Biochemist: What surface of the target does this binder cover?

Structural biologist: A patch of strands and loops on large ribosomal subunit protein uL14c, where hydrophobic side chains lie beside acidic and basic ones. The binder is a nanobody that reaches it with CDR2 and CDR3. The structures and binding effects, however plausible, are predictions rather than measurements.

Biochemist: The target sequence is: MIQPQTHLNVADNSGARELMCIRILGASNRRYAYIGDIVVAVIKQAVPNTNLERSEVIRAVIVRTCKELKRSNGIIIQYDDNAAVVIDQEGNPKGTRIFCAIARELRQLNFTKIVSLAPEVL

The starting nanobody is: AVQLQASGGGFVQPGGSLRLSCAASGFTISTYSMGWFRQAPGKEREFVSAIIQSIDLDYYADSVKGRFTISRDNSKNTVYLQMNSLRAEDTATYYCAAARRNYLGDPEKYDYWGQGTQVTVSS

Co-folded model of the target and the binder:
């Protein structure tokens, strides 16, 4: 499950490659982050010569999780990794492309810009 | 000119408390990542705490979490570190530092450093 100190893959071309979650935003005392939650994270790996650097703190939205997701139709979805998309203060993606699938629940949660950049929404 | 003036160190017995202050001039602390580091003789400088106002974050090293509290007063352009339940292991020179970007933890990323204030915890 995604919690402080969990490492996340970055699912966009923002310049960050790996994050470590340091805080979960939203309701107080949350222990775990789920699809659509916003986390504060520190960049653990970044692409050279980009606007994002290792040790920089950013916000990101969870777009995939290894935790099983039960949908109302009885289908269980489980992704191969824990992944996030880097966002700005307004919630807009910093990158221009999203890699691999993201959860369709993000559309319902009003992350429409992120959904529009994804090649596949499951 | 940018200056960071750390103060408030001293001698204290184990279990005691001290409050460190870091007064900044030449820049506004609200737009910087403000941090506290410490260095004991013969050891590397280590991260203690940071406050990054732009993302509403205060963060602590595991060794001090629950005992230390970082805070700020923008009107005085000053950052504070309230240190409670002090232990002998907390003995060090404490440095405040500022970074123009939202960095956390890596001393090489901080642009400005204070001279430090000595904290000694001894019976």
């Amino acid at each position: 499950m995604i919690q402080p100190q969990t490492h996340l893959n970055v699912a966009d071309n923002s310049g960050a490659r790996e994050l470590m979650c340091i805080r979960i935003l939203g309701a107080s005392n949350r222990r775990y982050a789920y699809i659509g939650d916003i986390v504060v994270a520190v960049i653990k790996q970044a692409v050279p010569n980009t606007n994002l650097e290792r040790s920089e703190v950013i916000r990101a939205v969870i777009v995939r999780t290894c935790k099983e997701l039960k949908r109302s139709n009885g289908i269980i979805i489980q992704y191969d990794d824990n992944a996030a998309v880097v966002i700005d203060q307004e919630g807009n993606p910093k990158g221009t492309r999203i890699f691999c699938a993201i959860a369709r629940e993000l559309r319902q949660l009003n992350f429409t810009k992120i959904v529009s950049l994804a090649p596949e929404v499951l | 000119a940018v200056q960071l003036q750390a103060s408030g160190g001293g001698f204290v017995q184990p279990g005691g408390s001290l409050r460190l202050s870091c007064a900044a001039s030449g820049f506004t602390i609200s737009t910087y990542s403000m941090g506290w580091f410490r260095q004991a003789p013969g050891k590397e400088r280590e991260f203690v705490s940071a406050i990054i106002q732009s993302i509403d974050l205060d963060y602590y090293a595991d060794s001090v979490k629950g005992r230390f509290t970082i805070s700020r007063d923008n009107s005085k352009n000053t950052v504070y570190l309230q240190m409670n339940s002090l232990r002998a292991e907390d003995t060090a020179t404490y440095y405040c530092a500022a970074a123009r970007r939202n960095y956390l933890g890596d001393p090489e990323k901080y642009d400005y450093w204070g001279q430090g204030t000595q904290v000694t915890v001894s019976s």

Numbering runs sequentially along each chain, without an antibody scheme, and each variant is made from the incumbent, the best design so far. Is it bad news for binding to change R to Y at position 101, D to H at position 106 and K to H at position 109?

Structural biologist: Yes, the prediction is very bad news. In the starting CDR3, R101 forms salt bridges with target E53 and E56, K109 pairs with target E53, and D106 only grazes the surface. Losing both positive charges probably hurts, though the variant has no reliable pose to inspect.

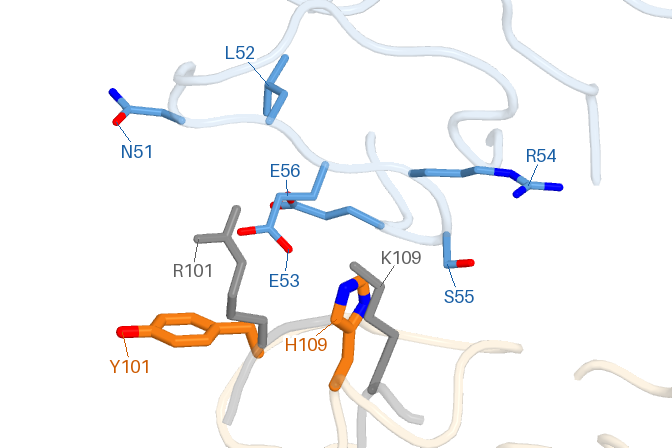
Binder edits R to Y at position 101 and K to H at position 109, old side chains gray and new ones orange, with target residues including E53 and E56 in blue. Each close-up shows one of several predicted models, with close polar atoms joined by dashes; some don't hold up in repeat predictions, and the text doesn't count them.

Biochemist: Briefly: L to Y at position 57, R to E at position 101, and binding?

Structural biologist: Predicted to be severely impaired. Binder L57 in CDR2 originally rests against target I22. The new contacts are uncertain, but a glutamate at 101 would plausibly be repelled by target E53 and E56.

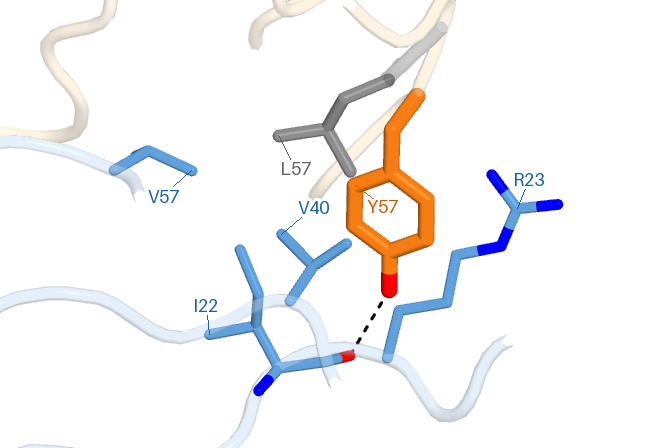
L to Y at position 57, with target I22, R23 and V40.

Biochemist: Should I to V at position 55, N to D at position 102 and Y to I at position 103 count as a gain-of-binding variant?

Structural biologist: Yes, it gains predicted binding and becomes the incumbent. Binder residue 55 shifts from target V57 to V40, while D102 keeps the backbone hydrogen bond to target V57. Binder I103 gives up the tyrosine's contacts with target E53 but still lies against S55 and E56. New hydrogen bonds link the backbone of binder S54 to target R59, and binder K109 to the backbone of target R54. The smaller side chains may let the loops settle better, but no single edit can take the credit.

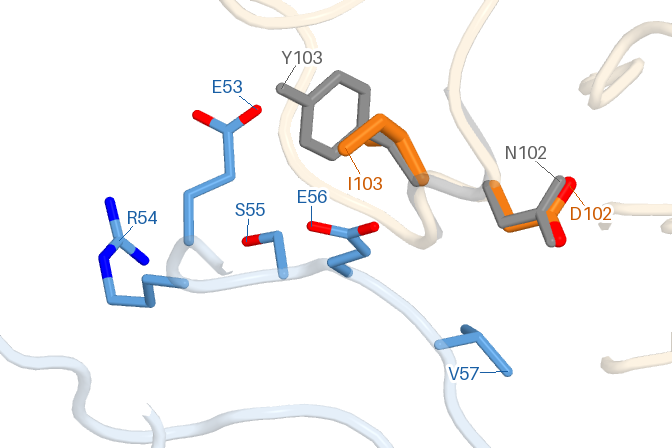
N to D at position 102 and Y to I at position 103, with target E53 through V57.

Biochemist: True or false: I to N at position 103 with L to I at position 104 makes a weaker binder.

Structural biologist: True, it is predicted to be far weaker. In the incumbent, L104 touches target V57 and pairs backbone to backbone with target S55. A polar residue at 103 and a beta-branched one at 104 might disturb this stretch of CDR3, but the variant cannot be placed with confidence.

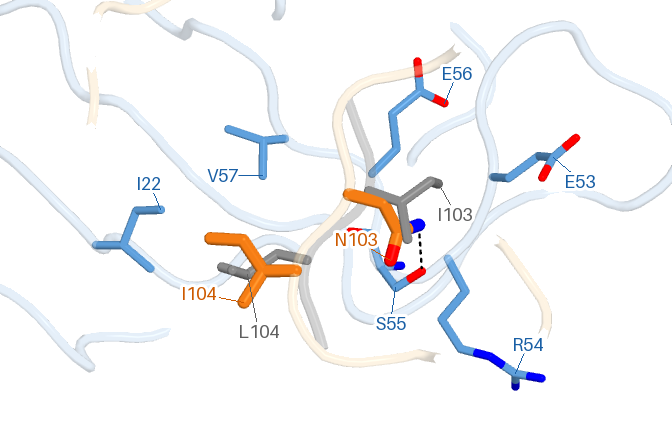
I to N at position 103 and L to I at position 104, with target S55, E56 and V57.

Biochemist: Is the binder improved by D to W at position 58, Y to F at position 59 and D to L at position 106?

Structural biologist: It appears not; computed binding worsens sharply. Binder Y59 leans on target I22, and both aspartates only skim the target. Those modest contacts do not explain the loss, and the new ones are unresolved.

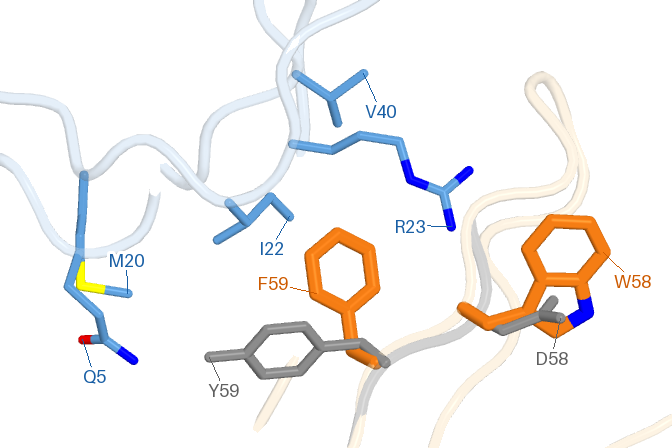
D to W at position 58 and Y to F at position 59, laid onto the incumbent's pose, with target I22 and R23.

Biochemist: Is V to D at position 55 with L to Q at position 104 bad news for binding?

Structural biologist: Yes, expected binding falls a long way. Binder V55 and L104 meet target V40 and V57 respectively. No dependable pose emerges, but burying polar groups against valines would probably cost hydration with little in return.

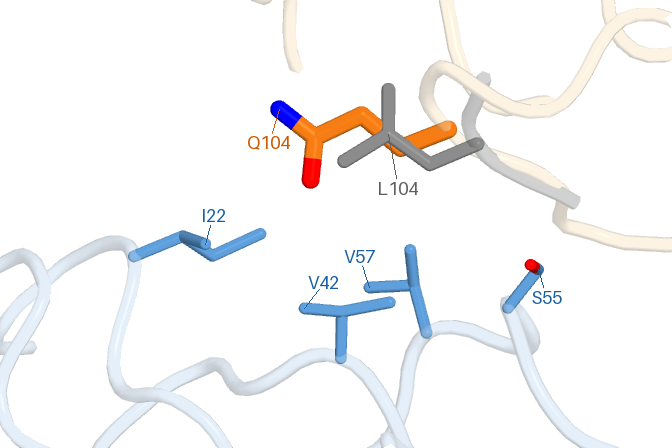
L to Q at position 104, with target I22, V42 and V57.

Biochemist: Briefly: R to E at position 101, D to Y at position 106, and binding?

Structural biologist: Greatly impaired in the prediction, with no clear placement. Binder D106 has little contact to lose, whereas R101 bonds to the backbone of target N51 as well as to the two glutamates. Charge reversal is again a suspect, though it is not isolated.

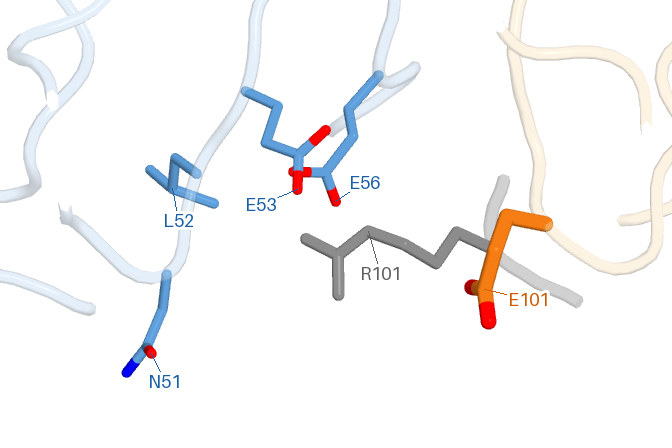
R to E at position 101, with target N51, E53 and E56.

Biochemist: Should L to Q at position 57 with D to Y at position 106 be considered a gain of binding?

Structural biologist: No, it loses much of its predicted binding. Glutamine may be a poor substitute for binder L57 against hydrophobic target I22, and tyrosine adds bulk near target R54 and S55. The variant's geometry is too uncertain to confirm either idea.

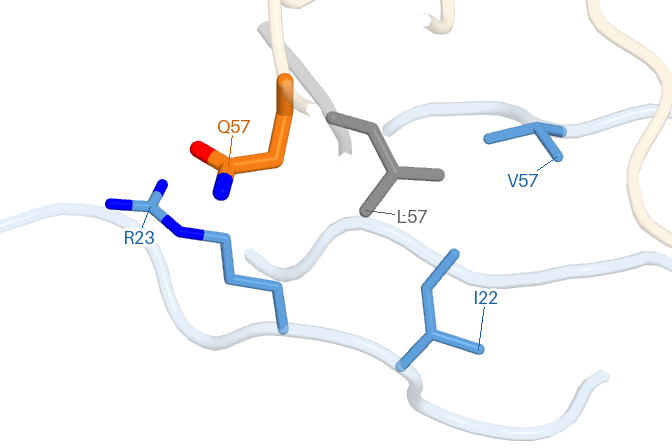
L to Q at position 57, with target I22 and R23.

Biochemist: True or false: L to M at position 57 with Y to N at position 59 weakens binding.

Structural biologist: True, modelled binding is much weaker. Binder M57 keeps the contact with target I22 and also reaches R23, but N59 has no lasting contact where the tyrosine met I22. The backbone of binder D56 also loses its hydrogen bond to target R23. The missing ring may matter more than the methionine's extra reach.

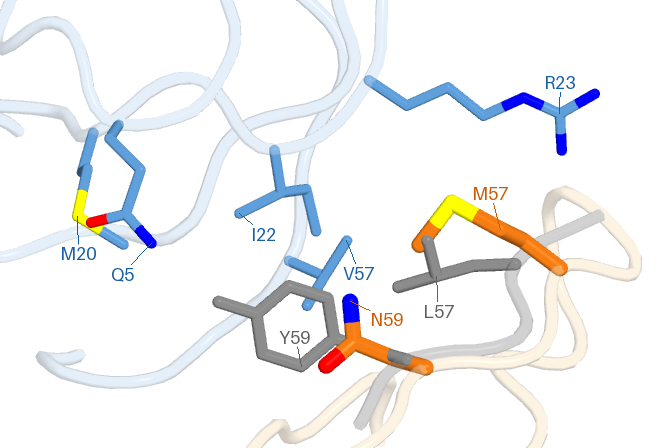
L to M at position 57 and Y to N at position 59, with target I22 and R23.

Biochemist: Is the binder improved by I to H at position 103 and L to P at position 104?

Structural biologist: It appears not; predicted binding drops steeply, leaving no trustworthy pose. Proline lacks a backbone NH and restricts the loop, so it could break the pairing of binder residue 104 with target S55. Histidine may also fit differently from isoleucine against target S55 and E56.

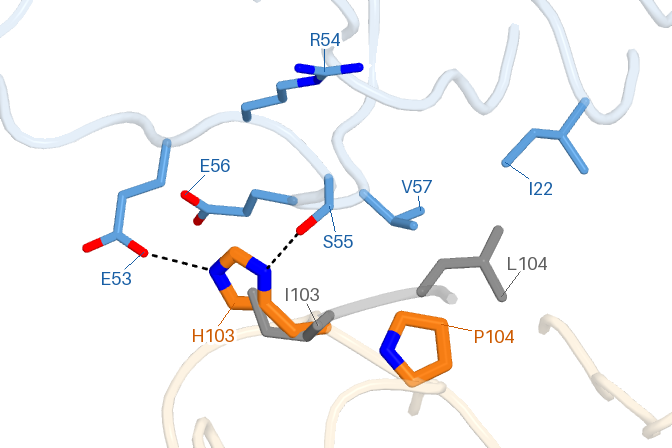
I to H at position 103 and L to P at position 104, with target S55, E56 and V57.

Biochemist: Is it bad news to change V to I at position 55, L to F at position 57 and I to Y at position 103?

Structural biologist: Yes, computed binding is far worse. Binder residue 55 moves from target V40 to R59, and the hydrogen bonds that binder S54 and K109 had gained disappear. Yet binder F57 spreads from target I22 onto R23 and V40, Y103 recovers its bond to target E53, and the D58 backbone bonds to target R23. Added contacts evidently need not mean a better overall fit.

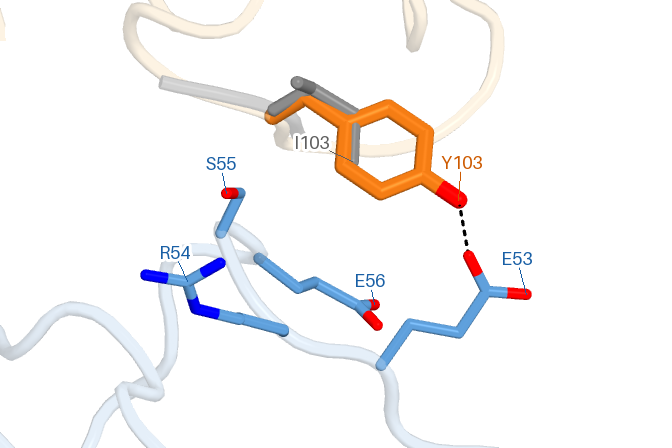
I to Y at position 103, with target E53, S55 and E56.

Biochemist: Briefly: Y to F at position 59, R to H at position 101, D to G at position 102, and binding?

Structural biologist: Predicted to suffer badly, with the pose in doubt. A mostly neutral histidine would replace the salt bridges to target E53 and E56 poorly, and glycine may loosen the backbone paired with target V57. The effect of removing the hydroxyl from binder Y59 cannot be separated out.

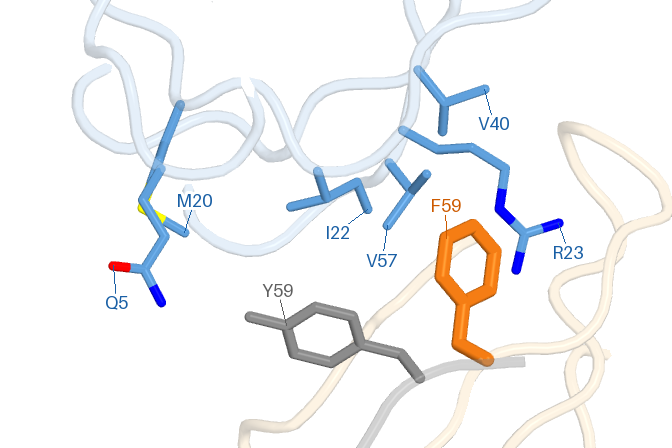
Y to F at position 59, with target M20, I22 and R23.

Biochemist: Should I to T at position 52, V to K at position 55 and D to R at position 106 count as a gain of binding?

Structural biologist: No, a large loss is predicted. Binder I52 and V55 cover target V57 and V40. There is no convincing new pose, but these edits make that face more polar and could bring positive charges near target R59 and R54.

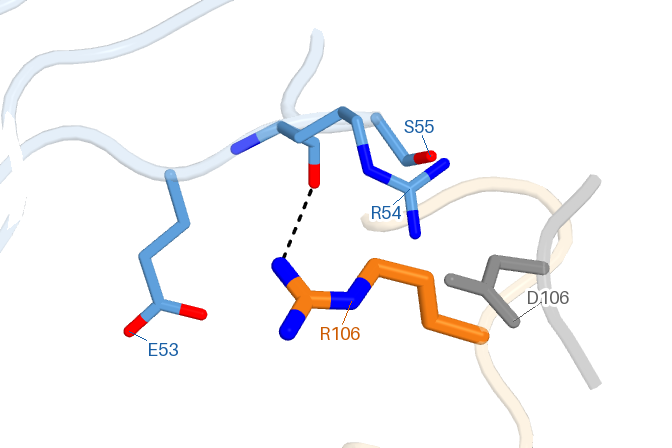
D to R at position 106, with target E53, R54 and S55.

Biochemist: True or false: I to F at position 52 with S to I at position 54 makes a weaker binder.

Structural biologist: False, it is predicted to be stronger and becomes the incumbent. Binder F52 stays on target V57, while I54 lies against target I58 and R59, where the serine made a backbone hydrogen bond. Binder L57 trades target I22 for V40, and the backbone bond to target R23 passes from binder D56 to D58. Binder D102 gains packing against target V57 as L104 loses it. More hydrophobic bulk in CDR2 seems to suit these strands.

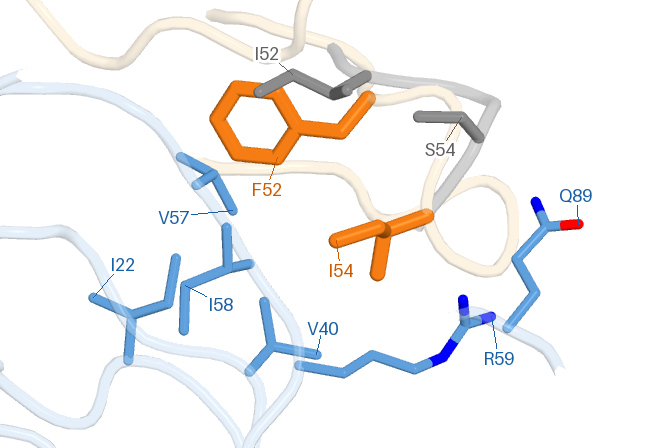
I to F at position 52 and S to I at position 54, with target V57, I58 and R59.

Biochemist: Is the binder improved by L to D at position 57, L to Y at position 104 and D to N at position 106?

Structural biologist: It appears not; modelled binding worsens greatly. Binder D57 gains a salt bridge with target R23 but leaves V40. Binder Y104 keeps the leucine's contacts with target I22, V42 and S55 and adds M20, and binder N106 hydrogen-bonds to S55. Meanwhile, binder K109 loses its packing against target E53 and its bond to the R54 backbone. The losses presumably outweigh the gains.

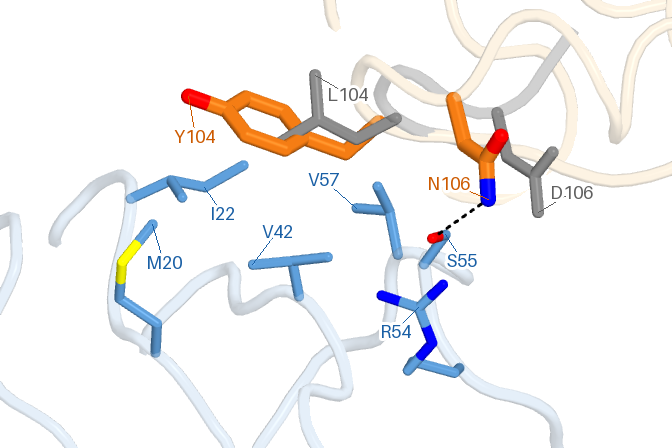
L to Y at position 104 and D to N at position 106, with target M20, I22, V42 and S55.

Biochemist: Is R to F at position 101 with D to F at position 102 bad news for binding?

Structural biologist: Yes, predicted binding is far poorer, and the placement is unreliable. Phenylalanine cannot reproduce the arginine's salt bridges to target E53 and E56, and a second ring might crowd the backbone pairing at target V57.

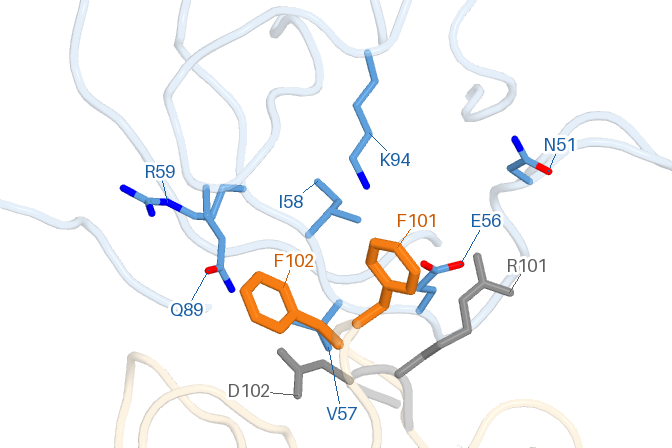
R to F at position 101 and D to F at position 102, with target N51, E56 and V57.

Biochemist: Briefly: Q to W at position 53, R to K at position 101, and binding?

Structural biologist: Predicted to improve, so both edits are kept. Binder K101 preserves the arginine's bonds to target N51, E53 and E56 and adds packing against E56. Binder W53 just brushes target Q89, where glutamine had no consistent contact, and binder D106 settles against target S55. This fits a need for positive charge at 101, although either edit could supply the gain.

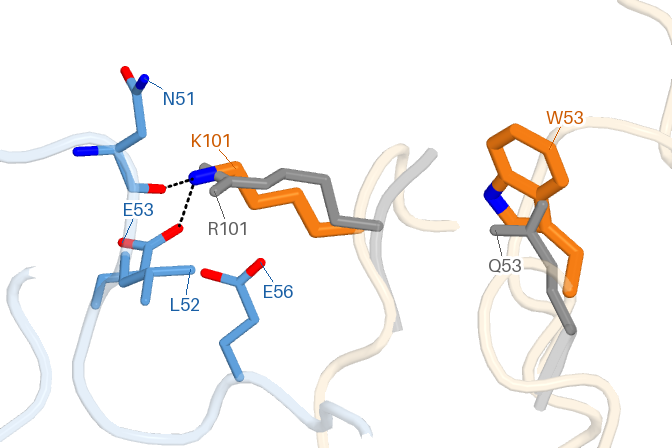
Q to W at position 53 and R to K at position 101, with target N51, E53 and E56.

Biochemist: Which design is best overall?

Structural biologist: That last variant, which is predicted to bind far better than the start. It carries F52, W53, I54 and V55 in CDR2, and K101, D102 and I103 in CDR3.

Its sequence is: AVQLQASGGGFVQPGGSLRLSCAASGFTISTYSMGWFRQAPGKEREFVSAIFWIVDLDYYADSVKGRFTISRDNSKNTVYLQMNSLRAEDTATYYCAAARKDILGDPEKYDYWGQGTQVTVSS

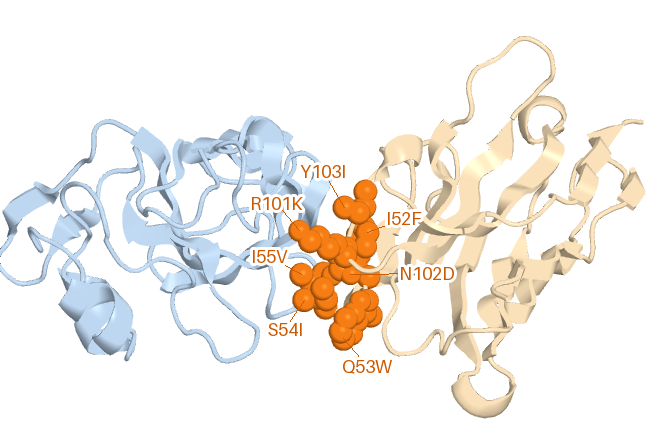
The final complex, with the target pale blue, the binder pale orange and side chains that differ from the start as orange spheres.

Biochemist: What does this target want from a binder?

Structural biologist: The predictions favor a hydrophobic CDR2 face, with binder F52, V55, L57 and Y59 covering target I22, V40, V57 and I58, and backbone hydrogen bonds reaching target R23, R59 and Q89. In CDR3, they favor positive side chains at 101 and 109 for target E53 and E56. Binder D102 and L104 pair through their backbones with target V57 and S55, aliphatic I103 and L104 supply packing, and D106 hydrogen-bonds to target S55.

They disfavor variants that remove the positive charge at binder position 101, put polar residues at 52, 55, 57 or 59, or replace L104 or D106. Since the edits always come in groups, those cautions apply most firmly to the combinations tried.